# Editing a minibinder against an MqsA family antitoxin

The target is a bacterial antitoxin of the MqsA family, part of a type II toxin-antitoxin system. The binding site spans strands, loops and helices, mixing hydrophobic side chains with charged ones.

Target sequence: MSKKKRCAICGGVKKKSIQTVDRHWGDKLLIFEDVPVEVCTECGEVWLCPETVETMEKVVKSGRAPEKTIPIPVWSMKKHLQPV

Starting minibinder, 93 residues: VSGLSYEEGRAAVAEFIDENSYIPASPQSPEIIERMAKNISADLIDEFGDDKALEYGAEIFDEAAERYESFRDHNREVARIIREERRAYLAAN

Predicted starting complex, target first:
Amino acid sequence: MSKKKRCAICGGVKKKSIQTVDRHWGDKLLIFEDVPVEVCTECGEVWLCPETVETMEKVVKSGRAPEKTIPIPVWSMKKHLQPV
Amino acid sequence: VSGLSYEEGRAAVAEFIDENSYIPASPQSPEIIERMAKNISADLIDEFGDDKALEYGAEIFDEAAERYESFRDHNREVARIIREERRAYLAAN
């Protein structure tokens, strides 16, 4: 890595990290653990390189079973919003 | 990238984009996408010094939109704005 580049949003310095990334993928919500990312130290935005994006796409399209699944709580706001 | 073949210029721009991690992990507002794309365009001019870098950058983002379903709309919009920036660059130079 010859030269750091700045965050494309705020110009802050980015640092490498490993994070969990969640994505809406069509009508699904997918979670990717252990993703190499760069995080802006000023605004906190999380950035992916094309290679990482390509790998994520290939894994999803491969049809390979995920390592795990988790239940997610769901609320219906019809029960919680006040009538106008 | 003037003075390089098309293949060499595309490869150089592609490597630069790859090294800079320009794809946000989260959805972004239209205003933020525009700011990002303008900053990416400025980075390409700063690194390569000519409008061909913008042409290649736009092509790379369009190709990413064709390949990656999850990021399609984002990459299309970035490519569109880079082309607008190239037009502005050519008009000013």
């Amino acid at each position: 890595m010859s030269k750091k580049k700045r965050c494309a949003i705020c110009g802050g310095v980015k640092k490498k990290s490993i994070q969990t990334v969640d994505r809406h993928w069509g009508d699904k919500l997918l979670i990717f653990e252990d993703v190499p990312v760069e995080v802006c130290t000023e605004c906190g935005e999380v950035w992916l390189c094309p290679e990482t994006v390509e790998t994520m796409e290939k894994v999803v399209k491969s049809g390979r079973a995920p390592e795990k699944t988790i239940p997610i709580p769901v609320w219906s706001m019809k029960k919680h919003l006040q009538p106008v | 990238v003037s003075g390089l073949s098309y293949e060499e210029g595309r490869a150089a721009v592609a490597e630069f984009i790859d090294e800079n991690s320009y794809i946000p992990a989260s959805p972004q507002s239209p205003e933020i996408i525009e700011r990002m794309a303008k900053n990416i365009s400025a980075d390409l001019i700063d690194e390569f010094g000519d409008d061909k870098a913008l042409e290649y950058g736009a092509e790379i983002f369009d190709e990413a939109a064709e390949r990656y379903e999850s990021f399609r709309d984002h990459n299309r919009e970035v490519a569109r704005i880079i082309r607008e920036e190239r037009r502005a660059y050519l008009a000013a130079n």

Every structure and outcome here is computed, and none comes from a binding measurement. Each trial edits the current lead, meaning the best design so far.

## Trial 1: S21->Y + Y22->I

Q: In a binder loop, S21 hydrogen-bonds to target E38 and touches target W47 and C49, while Y22 rests on target A8. Is this variant predicted to bind more tightly or loosely than the starting design?

A: More loosely, so both edits are dropped. The variant cannot be placed on the target with confidence, leaving no reliable contacts to explain why.

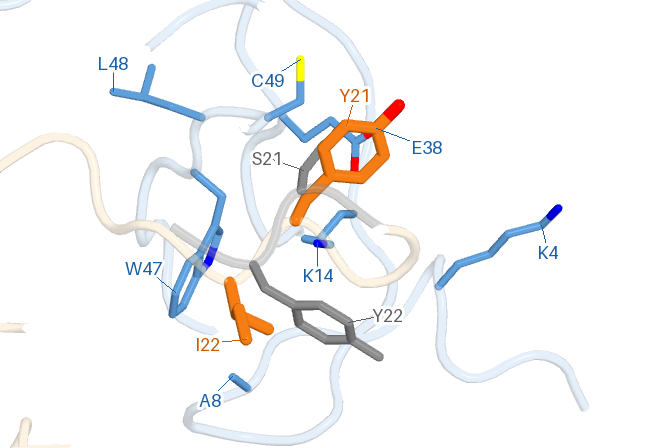
S21->Y + Y22->I near target A8, E38 and W47, with old side chains gray, new ones orange and target residues blue. In every panel, a dashed line is a polar contact in that particular model; some don't hold up in repeat predictions, and the text doesn't count them.

## Trial 2: Y22->F + Y68->N

Q: Binder Y22 touches target A8. Binder Y68, in another loop, lies against target V53, E54 and E57, hydrogen-bonding to E54. Would the variant be expected to bind less well than the current lead?

A: No, far better, and both edits carry forward. F22 still touches target A8. N68 meets target W25 and V53 and hydrogen-bonds to E57, while binder E69 and S70 gain hydrogen bonds to the target backbone. The smaller asparagine may let its loop settle closer, though neither edit is tested alone.

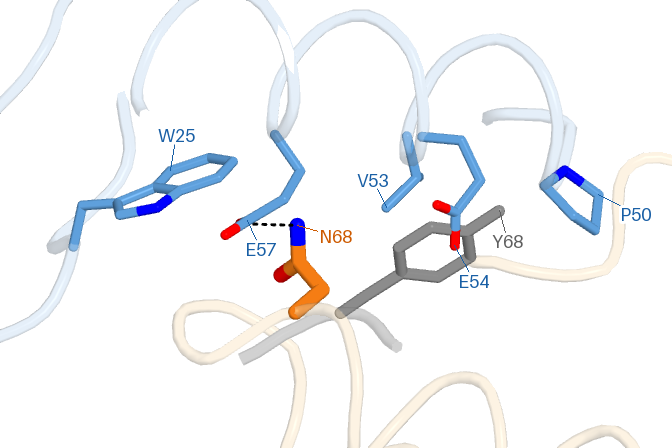
Y68->N beside target W25, V53, E54 and E57.

## Trial 3: S26->Y

Q: Binder loop residue S26 only grazes target R23 and E45. With tyrosine here, how does predicted binding compare with the current lead's?

A: It is comparable, and the edit is not kept. Y26 lies against target V21 and D22 and hydrogen-bonds to D22, but binder E19 loses its salt bridge to target K4. Gains and losses may cancel.

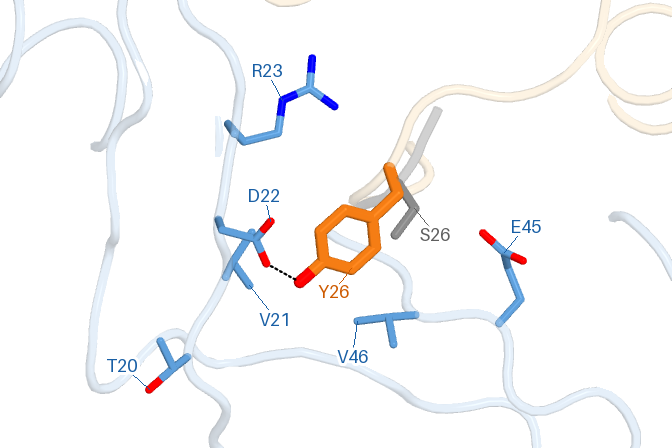
S26->Y near target V21, D22, R23 and E45.

## Trial 4: E69->V + F71->N

Q: Binder loop residue E69 touches target W25 and hydrogen-bonds to the target backbone at G26. Binder F71 sits among target R23, W25, L48 and V53. Is the variant a tighter or looser binder in the prediction?

A: Looser, so the current lead stays. V69 still touches target W25, but its side chain cannot hydrogen-bond. N71 makes only a hydrogen bond to target R23, probably a poor exchange for a ring covering hydrophobic surface.

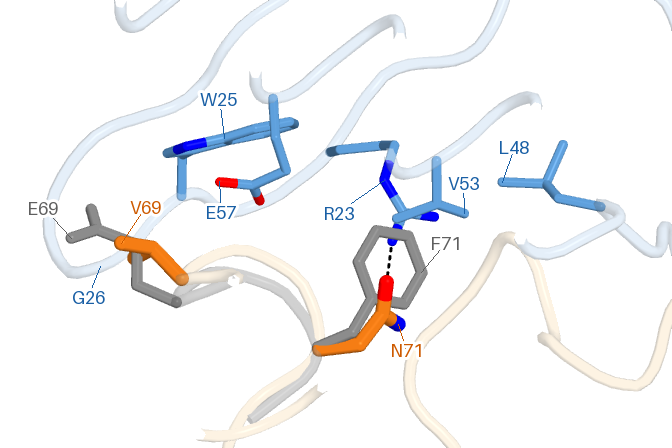
E69->V + F71->N with target R23, W25, G26, L48 and V53.

## Trial 5: F22->I + R67->K

Q: Binder F22 touches target A8. R67, in the binder's third helix, leans on target E54 in a salt bridge, and its backbone hydrogen-bonds to target K61. Would these edits weaken predicted binding?

A: Yes, greatly, and both are discarded. K67 keeps the salt bridge and backbone bond, though not the packing. I22 forms a backbone hydrogen bond with target L48, while binder D18 loses target P50 and E51. A branched side chain at binder position 22 may shift the loop, but either edit could be responsible.

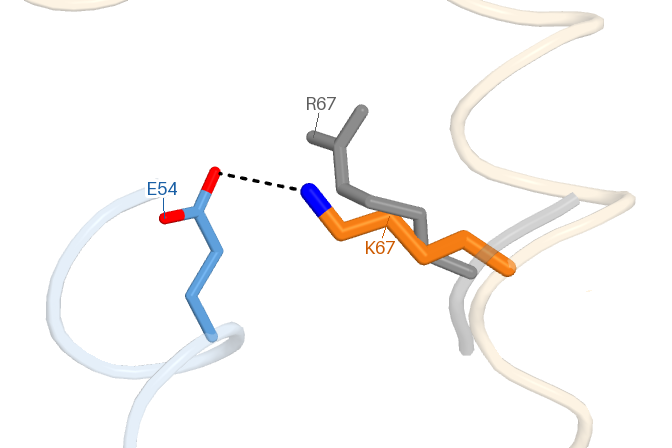
R67->K beside target E54.

## Trial 6: I23->R

Q: Binder loop residue I23 pairs its backbone with target L48 and nestles against target L48, P50 and V53. With arginine here, how does modelled binding compare?

A: It is far worse, so isoleucine stays. The arginine keeps the backbone bond and contact with target L48 and V53, but loses P50. This hydrophobic patch probably offers a charged group little compensation for shedding water.

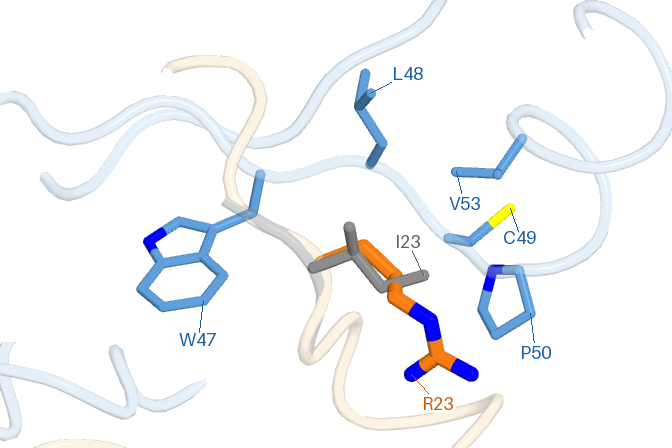
I23->R among target L48, P50 and V53.

## Trial 7: E19->F

Q: E19, in the binder's first helix, forms a salt bridge with target K4. Does phenylalanine make computed binding tighter or looser?

A: Looser, and the edit is dropped. F19 touches target K5 and hydrogen-bonds to it through the backbone, while binder D18 loses target P50 and E51. The new contact apparently cannot repay the lost charge pair and the disturbance next door.

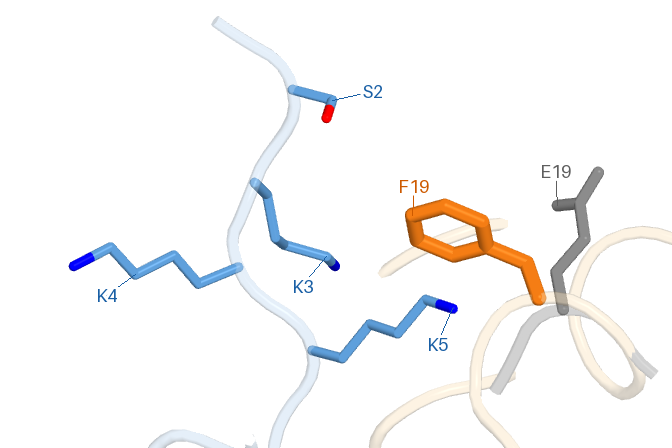
E19->F near target K4 and K5.

## Trial 8: S21->M + I32->V

Q: Binder S21 now hydrogen-bonds to target K14 and E38 and touches C49. I32, in the binder's second helix, rests on target I9. Would the variant be predicted to bind less well?

A: No, about as well, and the current lead stands. V32 still reaches target I9, while M21 finds no lasting contact. This suggests that the serine's hydrogen bonds are dispensable.

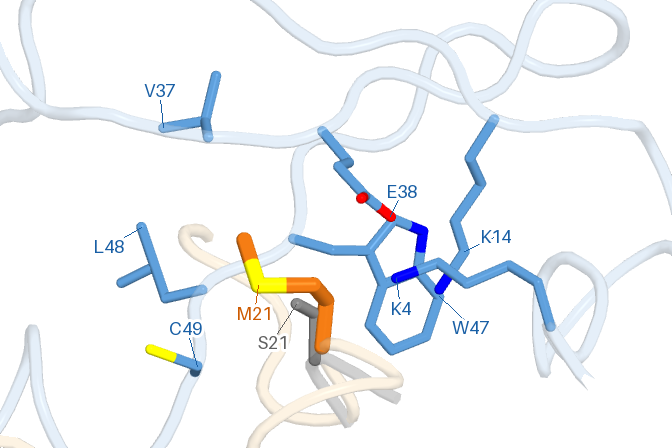
S21->M near target K14, E38 and C49.

## Trial 9: D18->I + F22->H

Q: D18, in the binder's first helix, touches target P50 and hydrogen-bonds to the backbone of target E51, close to that residue's negative charge. Binder F22 touches target A8. After both edits, how does predicted binding compare?

A: It is worse, so neither is kept. I18 only skims target P50 and E51, H22 meets target W47, L48 and C49, and binder N20 and S21 lose hydrogen bonds. Any relief of charge repulsion seems outweighed, perhaps by weaker contact with target P50 or by histidine's polarity.

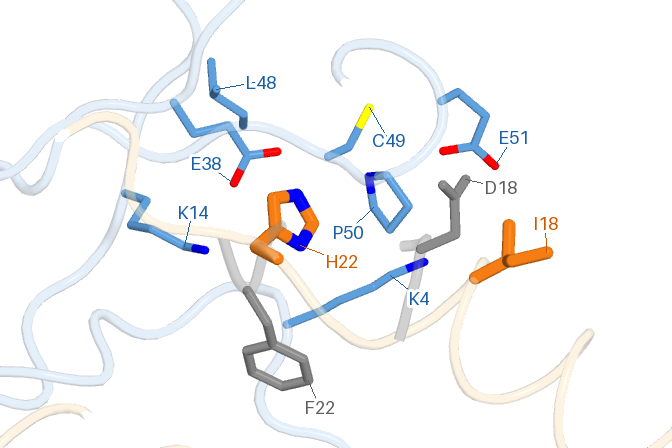
D18->I + F22->H near target L48, C49, P50 and E51.

## Trial 10: N68->K + F71->N

Q: Binder N68 touches target W25 and V53 and hydrogen-bonds to E57, while binder F71 covers target R23, W25, L48 and V53. Is the variant expected to be a tighter or looser binder?

A: Much looser, and it is set aside. Its placement is too uncertain for contacts to explain the result. F71->N also features in trial 4, which hints that the ring matters without isolating it.

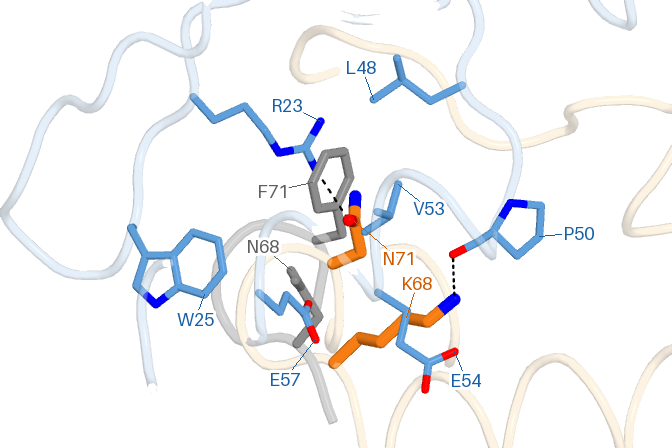
N68->K + F71->N with target R23, W25, V53 and E57.

## Trial 11: D18->W + D43->Y

Q: Binder D18 contacts target P50 and E51, whereas D43, in the binder's second helix, has no consistent partner. Would the modelled variant bind less well?

A: Yes, so both aspartates stay. W18 rests on target P50, and Y43 reaches target R6 and the backbone of C7. However, binder N68 and E69 let go of target W25, so gains at one edge may cost fit at another.

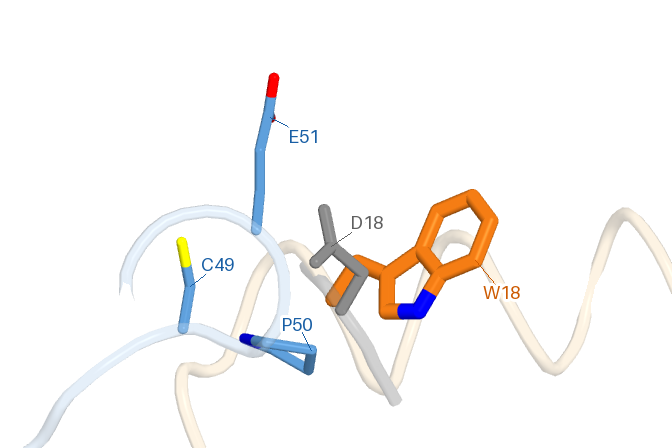
D18->W beside target C49, P50 and E51.

## Trial 12: S21->Y

Q: Binder S21 hydrogen-bonds to target K14 and E38 and touches C49. Following this single edit, how does predicted binding compare with the current lead's?

A: It is better, and the edit carries forward. Y21 merely brushes target P50, but binder F22 gains contact with target K4, E38 and W47. The benefit probably comes from reseating that neighboring ring. In trial 1, the same tyrosine has isoleucine beside it instead.

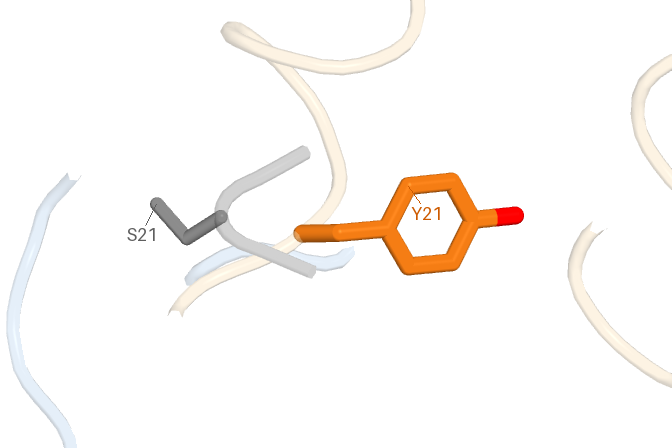
S21->Y, with the old binder laid onto the new pose and no target residue close enough to draw.

## Trial 13: A25->S + S26->P

Q: Binder loop residue A25 fits against target V46 and L48, and its backbone hydrogen-bonds to target R23 and V46. Binder S26 now hydrogen-bonds to target E45. Is predicted binding tighter or looser after these edits?

A: Far looser, so both are rejected. S25 keeps alanine's contacts, P26 touches target E45 without the hydrogen bond, and binder E69 loses its bond to target G26. These modest changes hardly explain so large a drop. A hydroxyl against hydrophobic surface or a backbone constrained by proline may contribute.

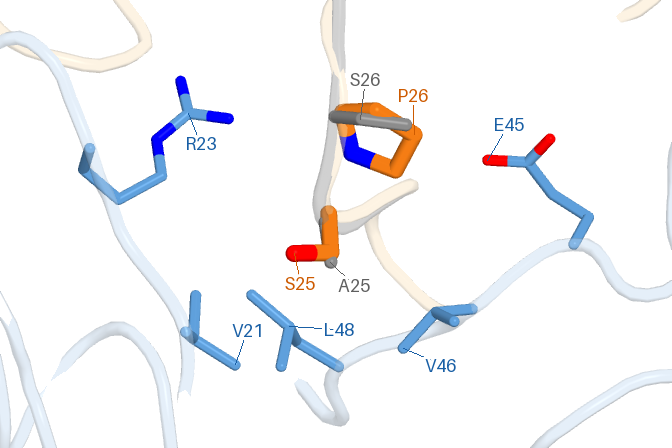
A25->S + S26->P near target R23, E45, V46 and L48.

## Trial 14: Y21->F + S26->Y

Q: Binder Y21 brushes target P50, and binder S26 hydrogen-bonds to target E45. Would this variant be expected to bind less well than the current lead?

A: No, better, and both edits carry forward. F21 still only brushes target P50. Y26 lies across target V21, D22 and V46 and hydrogen-bonds to D22. Since S26->Y makes little difference in trial 3, the gain may reflect its added reach to target V46, the hydroxyl removed at binder position 21, or both.

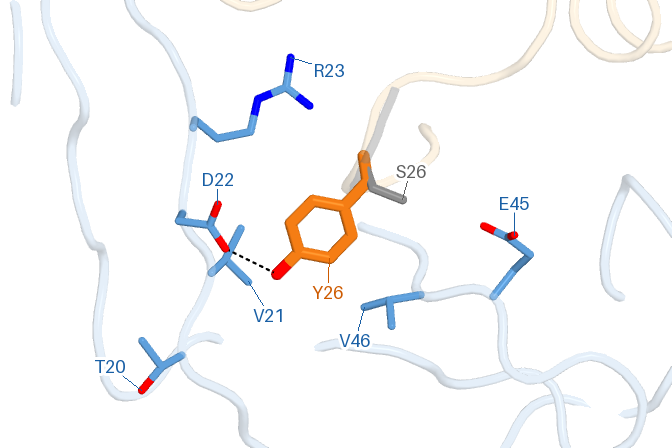
S26->Y beside target V21, D22 and V46.

## Trial 15: E19->D + N68->Y

Q: Binder E19 now only grazes target S2 and K4, and binder N68 rests on target W25. After these edits, how does computed binding compare?

A: It is far worse, and the current lead stays. D19 remains marginal. Y68 leaves target W25 for V53, E54 and E57, while binder E69 loses target G26 and approaches the like charge of target E57. This roughly reverses the loop's change in trial 2, pointing to the tyrosine, although it is not isolated.

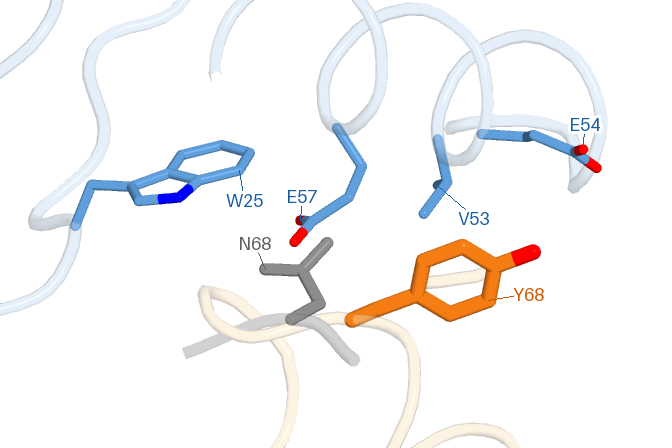
N68->Y with target W25, V53, E54 and E57.

## Trial 16: I23->P

Q: Binder I23 touches target P50 and V53 and pairs its backbone with target L48. Is the proline variant predicted to be a tighter or looser binder?

A: Far looser, so isoleucine stays. P23 keeps the backbone bond and touches target L48 and P50 but not V53, and binder S70 loses its hydrogen bonds to target R23. Together with trial 6, this suggests that the position needs both hydrophobicity and reach.

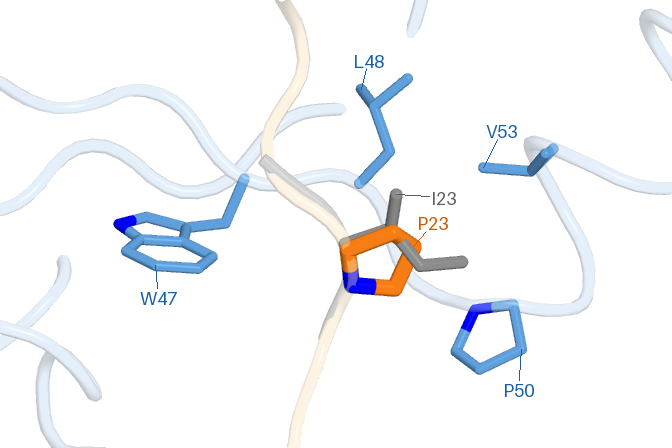
I23->P among target L48, P50 and V53.

## The final design

The best design comes from trial 14 and carries S21->F + Y22->F + S26->Y + Y68->N. It is predicted to bind far better than the start, with a confidently modelled interface.

Final sequence: VSGLSYEEGRAAVAEFIDENFFIPAYPQSPEIIERMAKNISADLIDEFGDDKALEYGAEIFDEAAERNESFRDHNREVARIIREERRAYLAAN

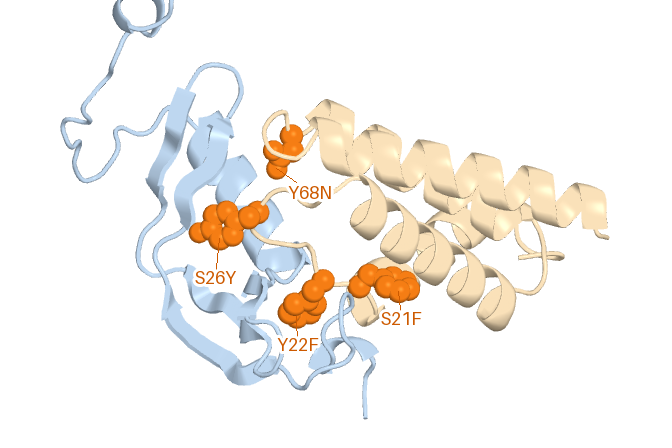
The final complex, with the target pale blue, the binder pale orange and side chains that differ from the start as orange spheres.

## What this target wants

The predictions favor a binder loop laid along the target strand around V46 and W47, held by backbone hydrogen bonds from binder I23 and A25. On the binder, they favor phenylalanine at 22 against target W47 and its surroundings, isoleucine at 23 against target P50 and V53, and a small nonpolar residue at 25. An aromatic residue at binder position 21 seems to help indirectly, and in that setting tyrosine at 26 suits target V21, D22 and V46.

In the binder's other contact loop, they favor compact N68 beside target W25, E69 and S70 hydrogen-bonding to the target backbone, and aromatic F71 against target R23 and V53.

The clearest things to avoid are arginine and proline at binder position 23. Paired edits also argue, less directly, against binder I22, H22, Y68, N71, and S25 with P26. Finally, the predictions do not reward bulky residues at the rim when their new contacts displace established ones.